A nanobody against a Calditrichota DUF493 protein

The binder covers a stretch of beta strands and the neighbouring loops on a DUF493 domain-containing protein from a Calditrichota bacterium. This surface mixes charged, small polar and hydrophobic side chains with exposed backbone. All structures and binding effects here come from models, and experiments might show otherwise.

Target sequence: MNKKIEDAKIEYPCTWDYKVIGSNYKNVENAIKSILSEKKYTSKKSNMSSKGTYVSVSVSLVVENEDIRNKIFNDLKQHENIKMVL

Starting nanobody: QVQLVESVGGLVQPGDSLRLSCAASGPTSSIQITAWFRQVPGKEREFVSHIFREGFTDYADSVEGRFTISRDSAKRTVYLQMNTLAPEDTAAYYCAASRRGPGRFYSPGFYDSWGQGTLVTVSS

The predicted pose of the binder on its target:
Amino acid sequence: MNKKIEDAKIEYPCTWDYKVIGSNYKNVENAIKSILSEKKYTSKKSNMSSKGTYVSVSVSLVVENEDIRNKIFNDLKQHENIKMVL
Amino acid sequence: QVQLVESVGGLVQPGDSLRLSCAASGPTSSIQITAWFRQVPGKEREFVSHIFREGFTDYADSVEGRFTISRDSAKRTVYLQMNTLAPEDTAAYYCAASRRGPGRFYSPGFYDSWGQGTLVTVSS
């Protein structure tokens, strides 16, 4: 099904998770730090199931509203050192 | 609709290993994330591990280094290898799947499909 799916109503503030993928941990972690700046967040290196392709960092933080949630997603997605955000 | 069936758990001794499997049926090509959660009675379901369609994995701090999640796509099965089991690992273990990639993937509420749960008891 690729038709529009209405999300369940999300109550803010809430914790949101991002899986951030790039070519090396240092560059990905620096990008996360730059984008999230003074926000309180947790991050954790994720494992890879296949060798030598990409690295992954999981990021969690409380987001105050949908606009902030989407801005963080877009900022991460557009950063030169980030290949993908899941 | 996706259906998930966990293997039978068990009663083991501290230090033992146990492997759980989660067999998926139905429209399994839509699954983006498969996860394991666990629950001790009276507590909320706790994230244990997940594997993304792309192969990225993560673990709760309490199990990292001891547990390994893996997938056999030909069998439509995700596994949780649990090594060096301790009494604090005693819980009902649940397999869950989500058709969405982005979201609150450490939260149980993110997941669309759930197995029935299987009990793992590590004697003290």

Residues are numbered sequentially along each chain, not by an antibody scheme. Every mutation is in the binder, and each mutant is made from and compared with the incumbent, the best design so far.

What does F56Q do in CDR2? It brings a predicted loss. F56 lies against target K19, I21, M48, S56 and L86, whereas glutamine reaches only K19 and I21. A narrower, polar side chain probably covers this largely hydrophobic patch less well.

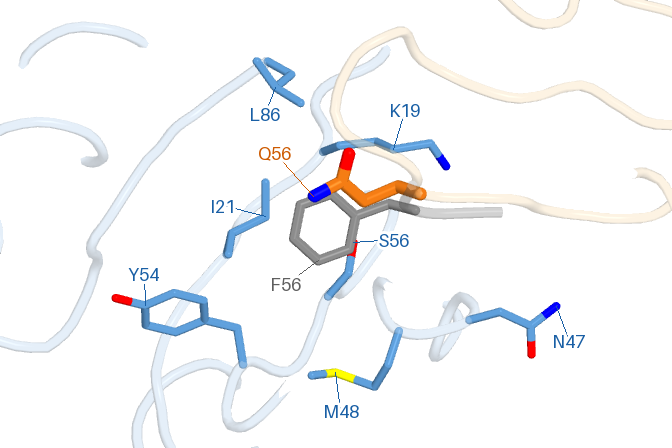
F56Q near target I21, M48 and L86, with the old side chain gray, the new one orange and target residues blue. In every panel, a dashed line is a polar contact in that particular model; only those that persist from model to model count as bonds in the text.

How do F105Y and Y106L fare together in CDR3? The mutant is a far poorer predicted binder, with no reliable pose. In the incumbent, both residues hydrogen-bond to target D17 through their backbones, F105 rests on D17, Y18 and K19, and Y106 also bonds to target S58. The added hydroxyl at 105, the lost phenol at 106, or both could be responsible.

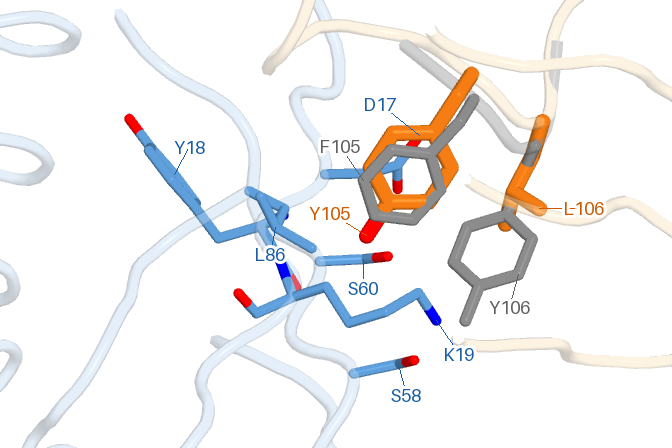
F105Y and Y106L near target D17, Y18, K19 and S58.

What about Y106D alone? The result is a predicted loss. Aspartate gives up the tyrosine's packing and hydrogen bonds and sets a negative charge beside target D17, which probably repels it. Binder F105 also loses touch with target K19.

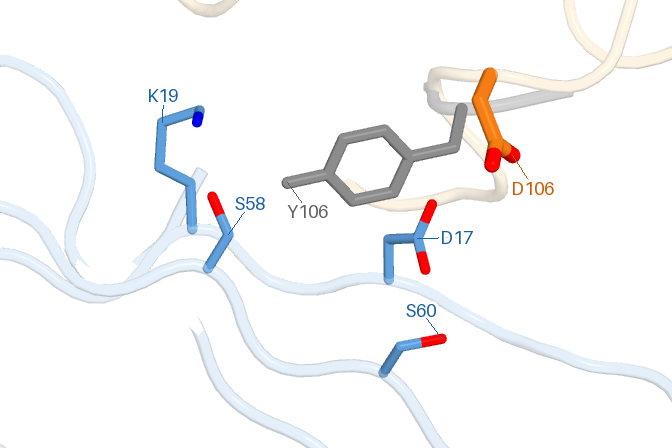
Y106D with target D17, K19, S58 and S60.

Does F52V in CDR2 make a difference? Predicted binding is about unchanged, and the starting design stays the incumbent. The phenylalanine touches target K19 and L86, while valine keeps only K19. The ring's extra reach appears dispensable.

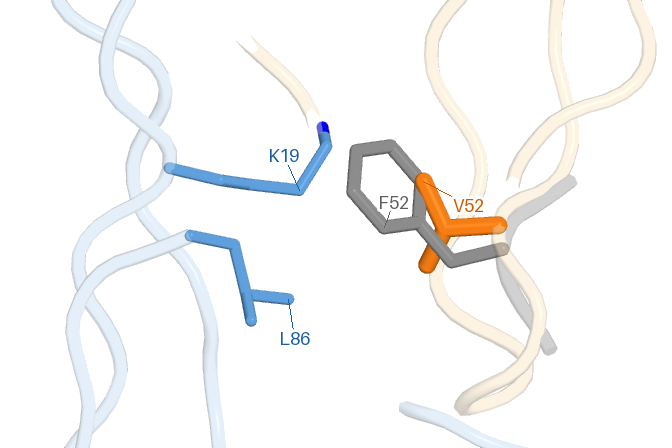
F52V beside target K19 and L86.

What follows from pairing G55L in CDR2 with Y106N in CDR3? A large predicted loss follows, and the complex cannot be modelled with confidence. G55 ordinarily pairs backbone to backbone with target S49, and Y106 lies on D17 and S58. Because both loops change, neither mutation can be singled out.

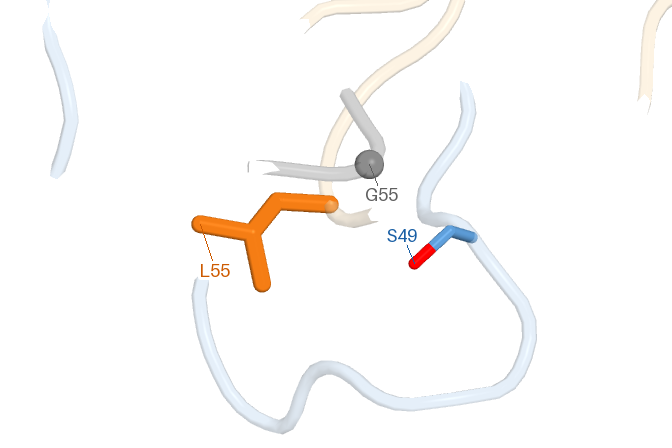
G55L beside target S49.

How does T57I affect CDR2? It gives a predicted gain and becomes the incumbent. Isoleucine keeps the threonine's backbone hydrogen bond to target N47 and adds packing against N47 and S49. Both side chains are beta-branched and suit an extended backbone, so the larger nonpolar surface plausibly helps. Elsewhere, binder D58 trades its salt bridge with target K44 for a hydrogen bond to S46, and binder R100 pairs with target E6.

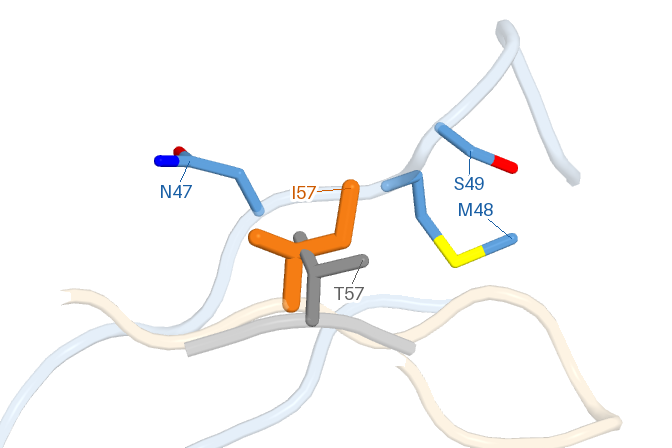
T57I alongside target N47, M48 and S49.

With I57 in place, what do F52P and G55I do? They make a much poorer predicted binder whose placement is uncertain. The ring that meets target K19 and L86 is gone, as is the glycine that bonds to S49. Proline and isoleucine both restrict the backbone, so either might distort CDR2.

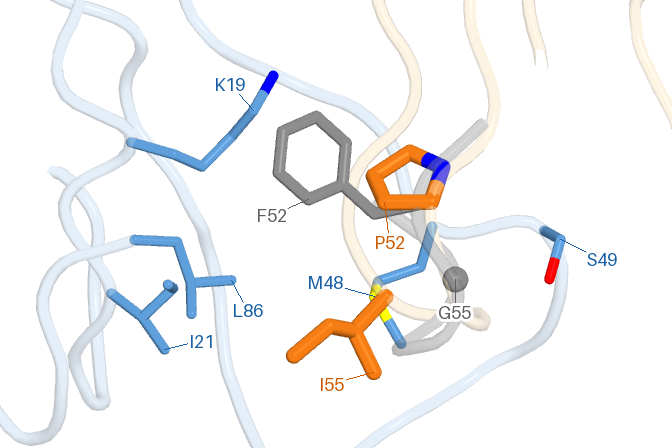
F52P and G55I laid onto the incumbent's pose, near target K19, S49 and L86.

What happens when F52V is combined with G103F in CDR3? This mutant is a better predicted binder, and both mutations join T57I in the new incumbent. Glycine only grazes target W16 and D17, but phenylalanine settles against I5 and W16, a hydrophobic pair suited to an aromatic ring. V52 again keeps K19 and gives up L86, while binder F56 exchanges L86 for target Y54 and V55. Since F52V was neutral earlier, G103F is the likelier cause, though it is never tested alone.

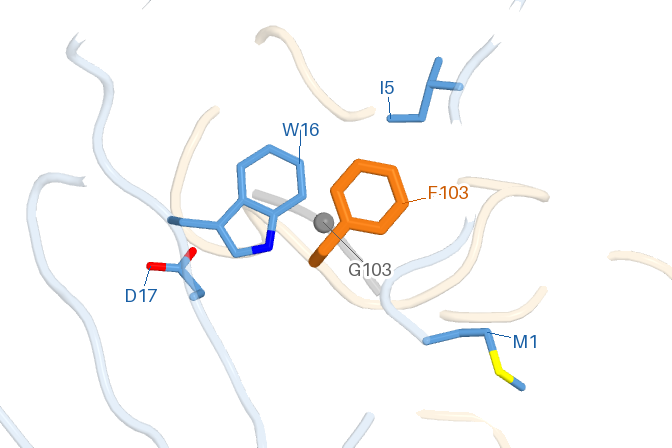
G103F with target M1, I5, W16 and D17.

What is the effect of H50F in CDR2? Predicted binding falls sharply, and no dependable pose emerges. Histidine both touches target K19 and hydrogen-bonds to it. Phenylalanine is bulkier and has no nitrogen to accept that bond, which may leave the lysine's charge poorly accommodated.

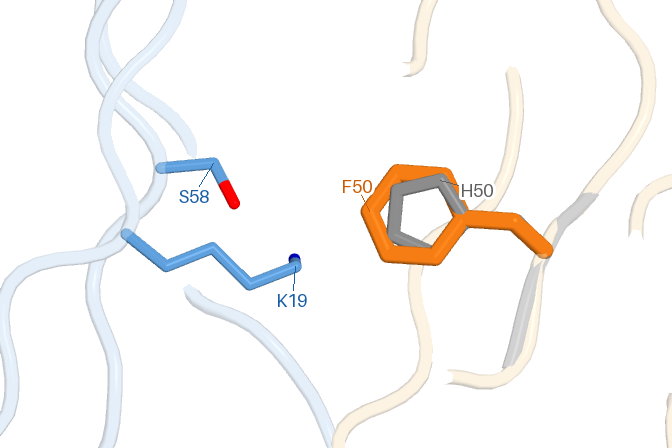
H50F laid onto the incumbent's pose, near target K19 and S58.

How do the CDR2 neighbours G55L and F56V perform together? They produce a large predicted loss. L55 retains the bonds to target S49 and reaches M84, but the binder shifts. V56 keeps target I21 and S56 and picks up K19, while losing M48, Y54 and V55. Added bulk at 55 and reduced coverage at 56 may both contribute.

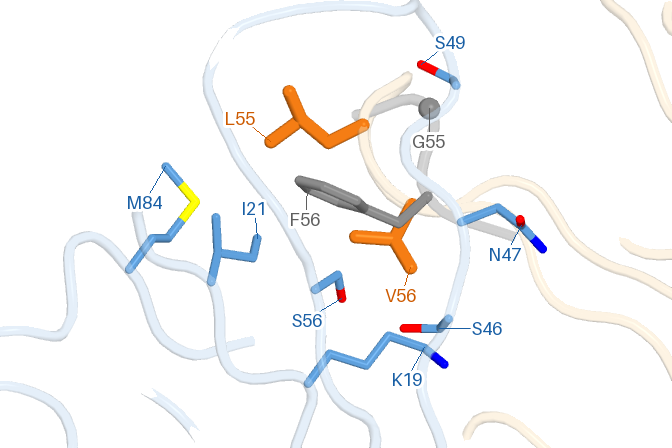
G55L and F56V among target K19, I21, S49, S56 and M84.

And G55Q by itself? It is a far poorer predicted binder. The backbone bonds to target S49 survive, yet the binder moves: its E54 and P102 leave target L86, and its F103 leaves I5. Glycine may allow a backbone shape or close approach that a side chain hinders.

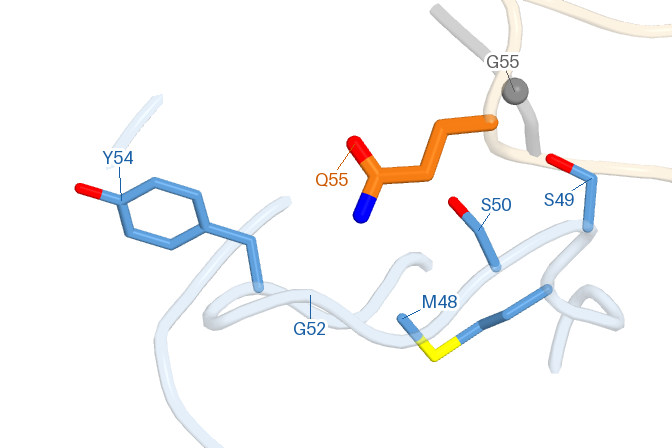
G55Q near target M48, S49, S50 and Y54.

Where do R104Y and F105N in CDR3 lead? They lead to a large predicted loss, without a trustworthy pose. R104 hydrogen-bonds to the backbone of target T15 and lies on W16, while F105 covers D17, Y18, K19 and S58. Tyrosine lacks arginine's flexible, charged reach and asparagine lacks the ring, so either could matter.

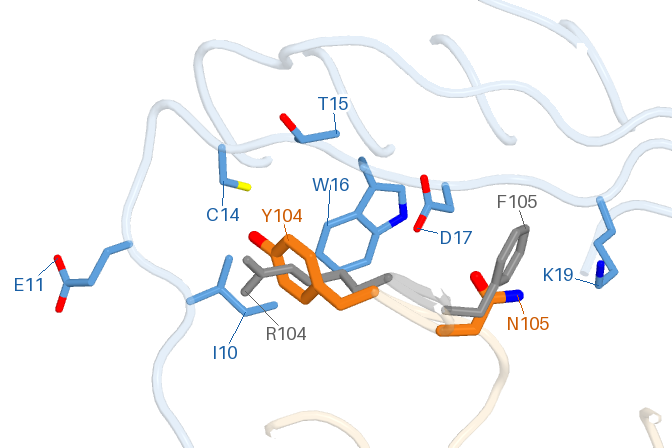
R104Y and F105N near target T15, W16, D17 and K19.

What comes of I57E with D58E in CDR2? The pair makes a much poorer predicted binder that the model cannot place reliably. I57 packs against target N47 and S49, and D58 by now forms a salt bridge with K19 while bonding to S46 and S58. Charging the first position may spoil its packing, and lengthening the second may misplace its carboxylate.

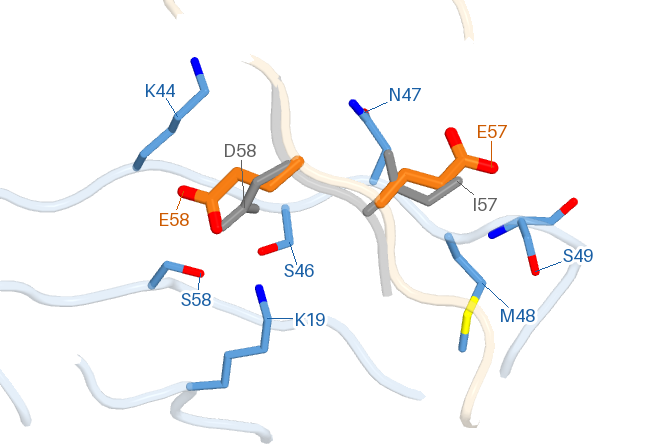
I57E and D58E laid onto the incumbent's pose, near target K19, S46, N47 and S58.

How does CDR3 respond to F103G with Y106R? The predicted loss is large. Restoring glycine removes the packing on target I5 and W16, while arginine abandons the tyrosine's hold on D17 and brings a positive charge near target K44. Binder F105 also loses its backbone bond to D17. Lost packing and repulsion are both plausible causes.

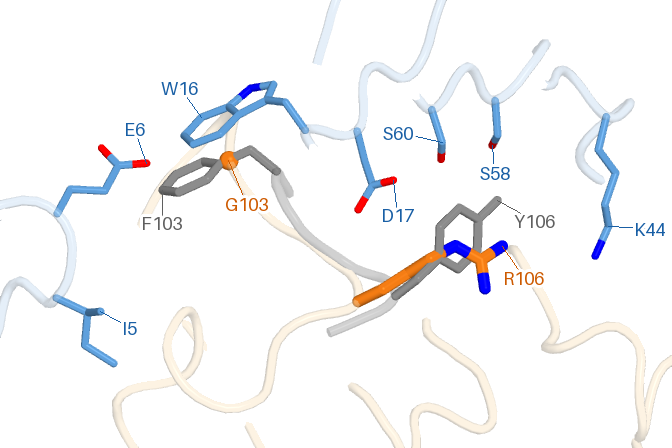
F103G and Y106R with target I5, W16, D17 and K44.

What does P102R do in CDR3? It yields a far poorer predicted binder. Proline rests on target L86, whereas arginine leaves it and makes a backbone hydrogen bond with W16. That bond apparently cannot replace the nonpolar contact, or perhaps the rigidity proline gives the loop.

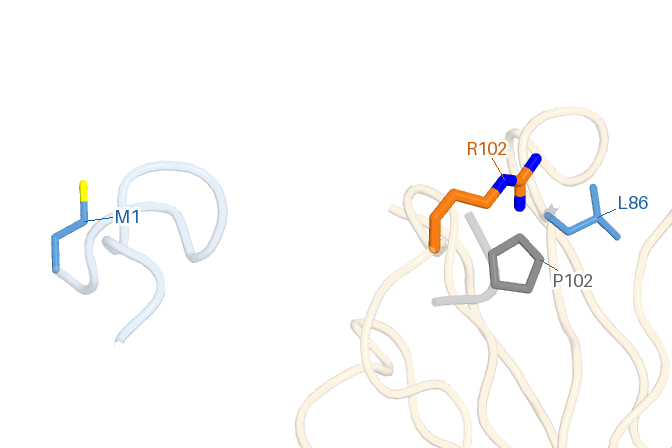
P102R near target M1 and L86.

How does G55H turn out in CDR2? It causes a large predicted loss. As with glutamine, the bonds to target S49 persist, but the binder shifts, E54 and P102 lose target L86, and F103 lets go of I5. Such similar results from different side chains suggest that the cost lies in replacing glycine at all.

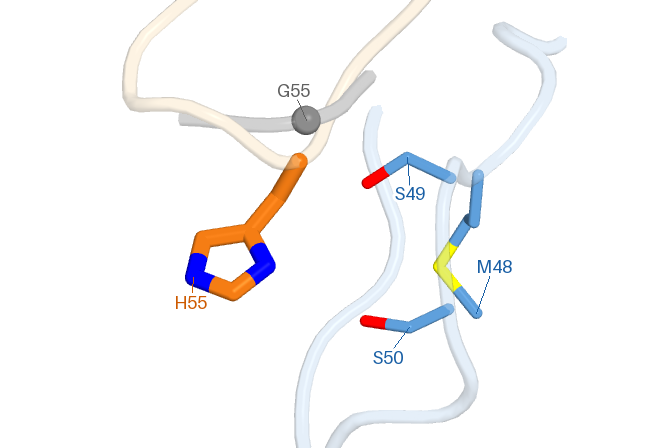
G55H beside target M48, S49 and S50.

What happens with F105R in CDR3? The mutant is a much poorer predicted binder with no well-defined pose. The ring it removes spans target D17, Y18, K19 and S58. Arginine could in principle pair with D17, but it probably fits this surface less well and brings like charge toward K19.

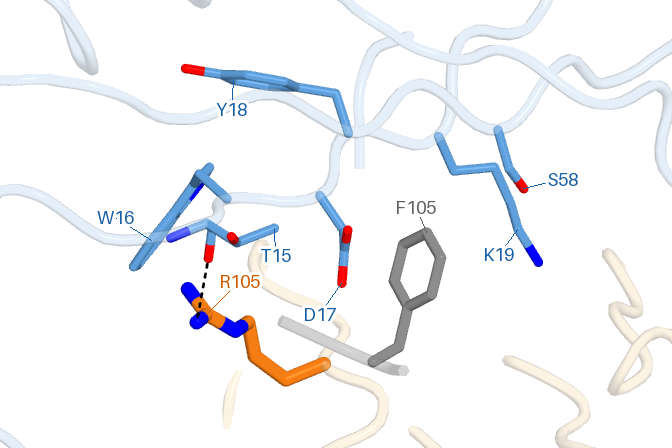
F105R near target D17, Y18, K19 and S58.

The best design overall carries F52V, T57I and G103F. It is a far better predicted binder than the start, although its modelled interface is only moderately certain.

Final nanobody: QVQLVESVGGLVQPGDSLRLSCAASGPTSSIQITAWFRQVPGKEREFVSHIVREGFIDYADSVEGRFTISRDSAKRTVYLQMNTLAPEDTAAYYCAASRRGPFRFYSPGFYDSWGQGTLVTVSS

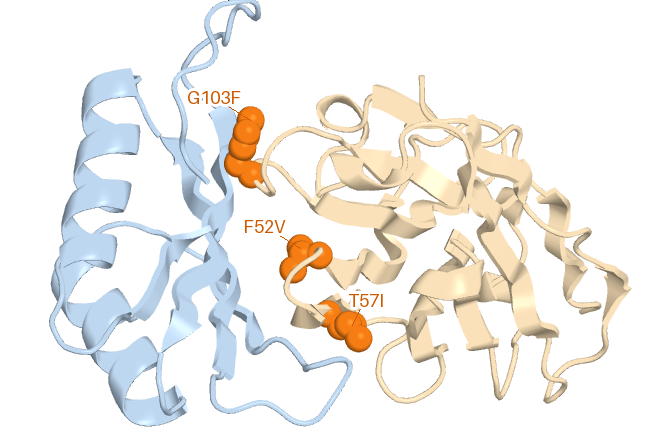
The final complex, with the target pale blue, the binder pale orange and side chains that differ from the start as orange spheres.

Against this target, the predictions favor a CDR2 that pairs backbones with target N47 and S49, with glycine at binder position 55, phenylalanine at 56 over target I21 and M48, and isoleucine at 57. Position 52 can be as small as valine. Target K19 is met by the polar binder residues H50 and D58, while the untested framework acids D61 and E64 pair with target K44.

In CDR3, they favor proline at 102 against target L86, probably an aromatic ring at 103 against I5 and W16, and F105 and Y106 along target D17. R104 also touches the target but is never changed alone. The predictions argue against side chains at 55, phenylalanine at 50, a smaller or polar residue at 56, arginine at 102 or 105, and charge at 106, especially an acid beside target D17.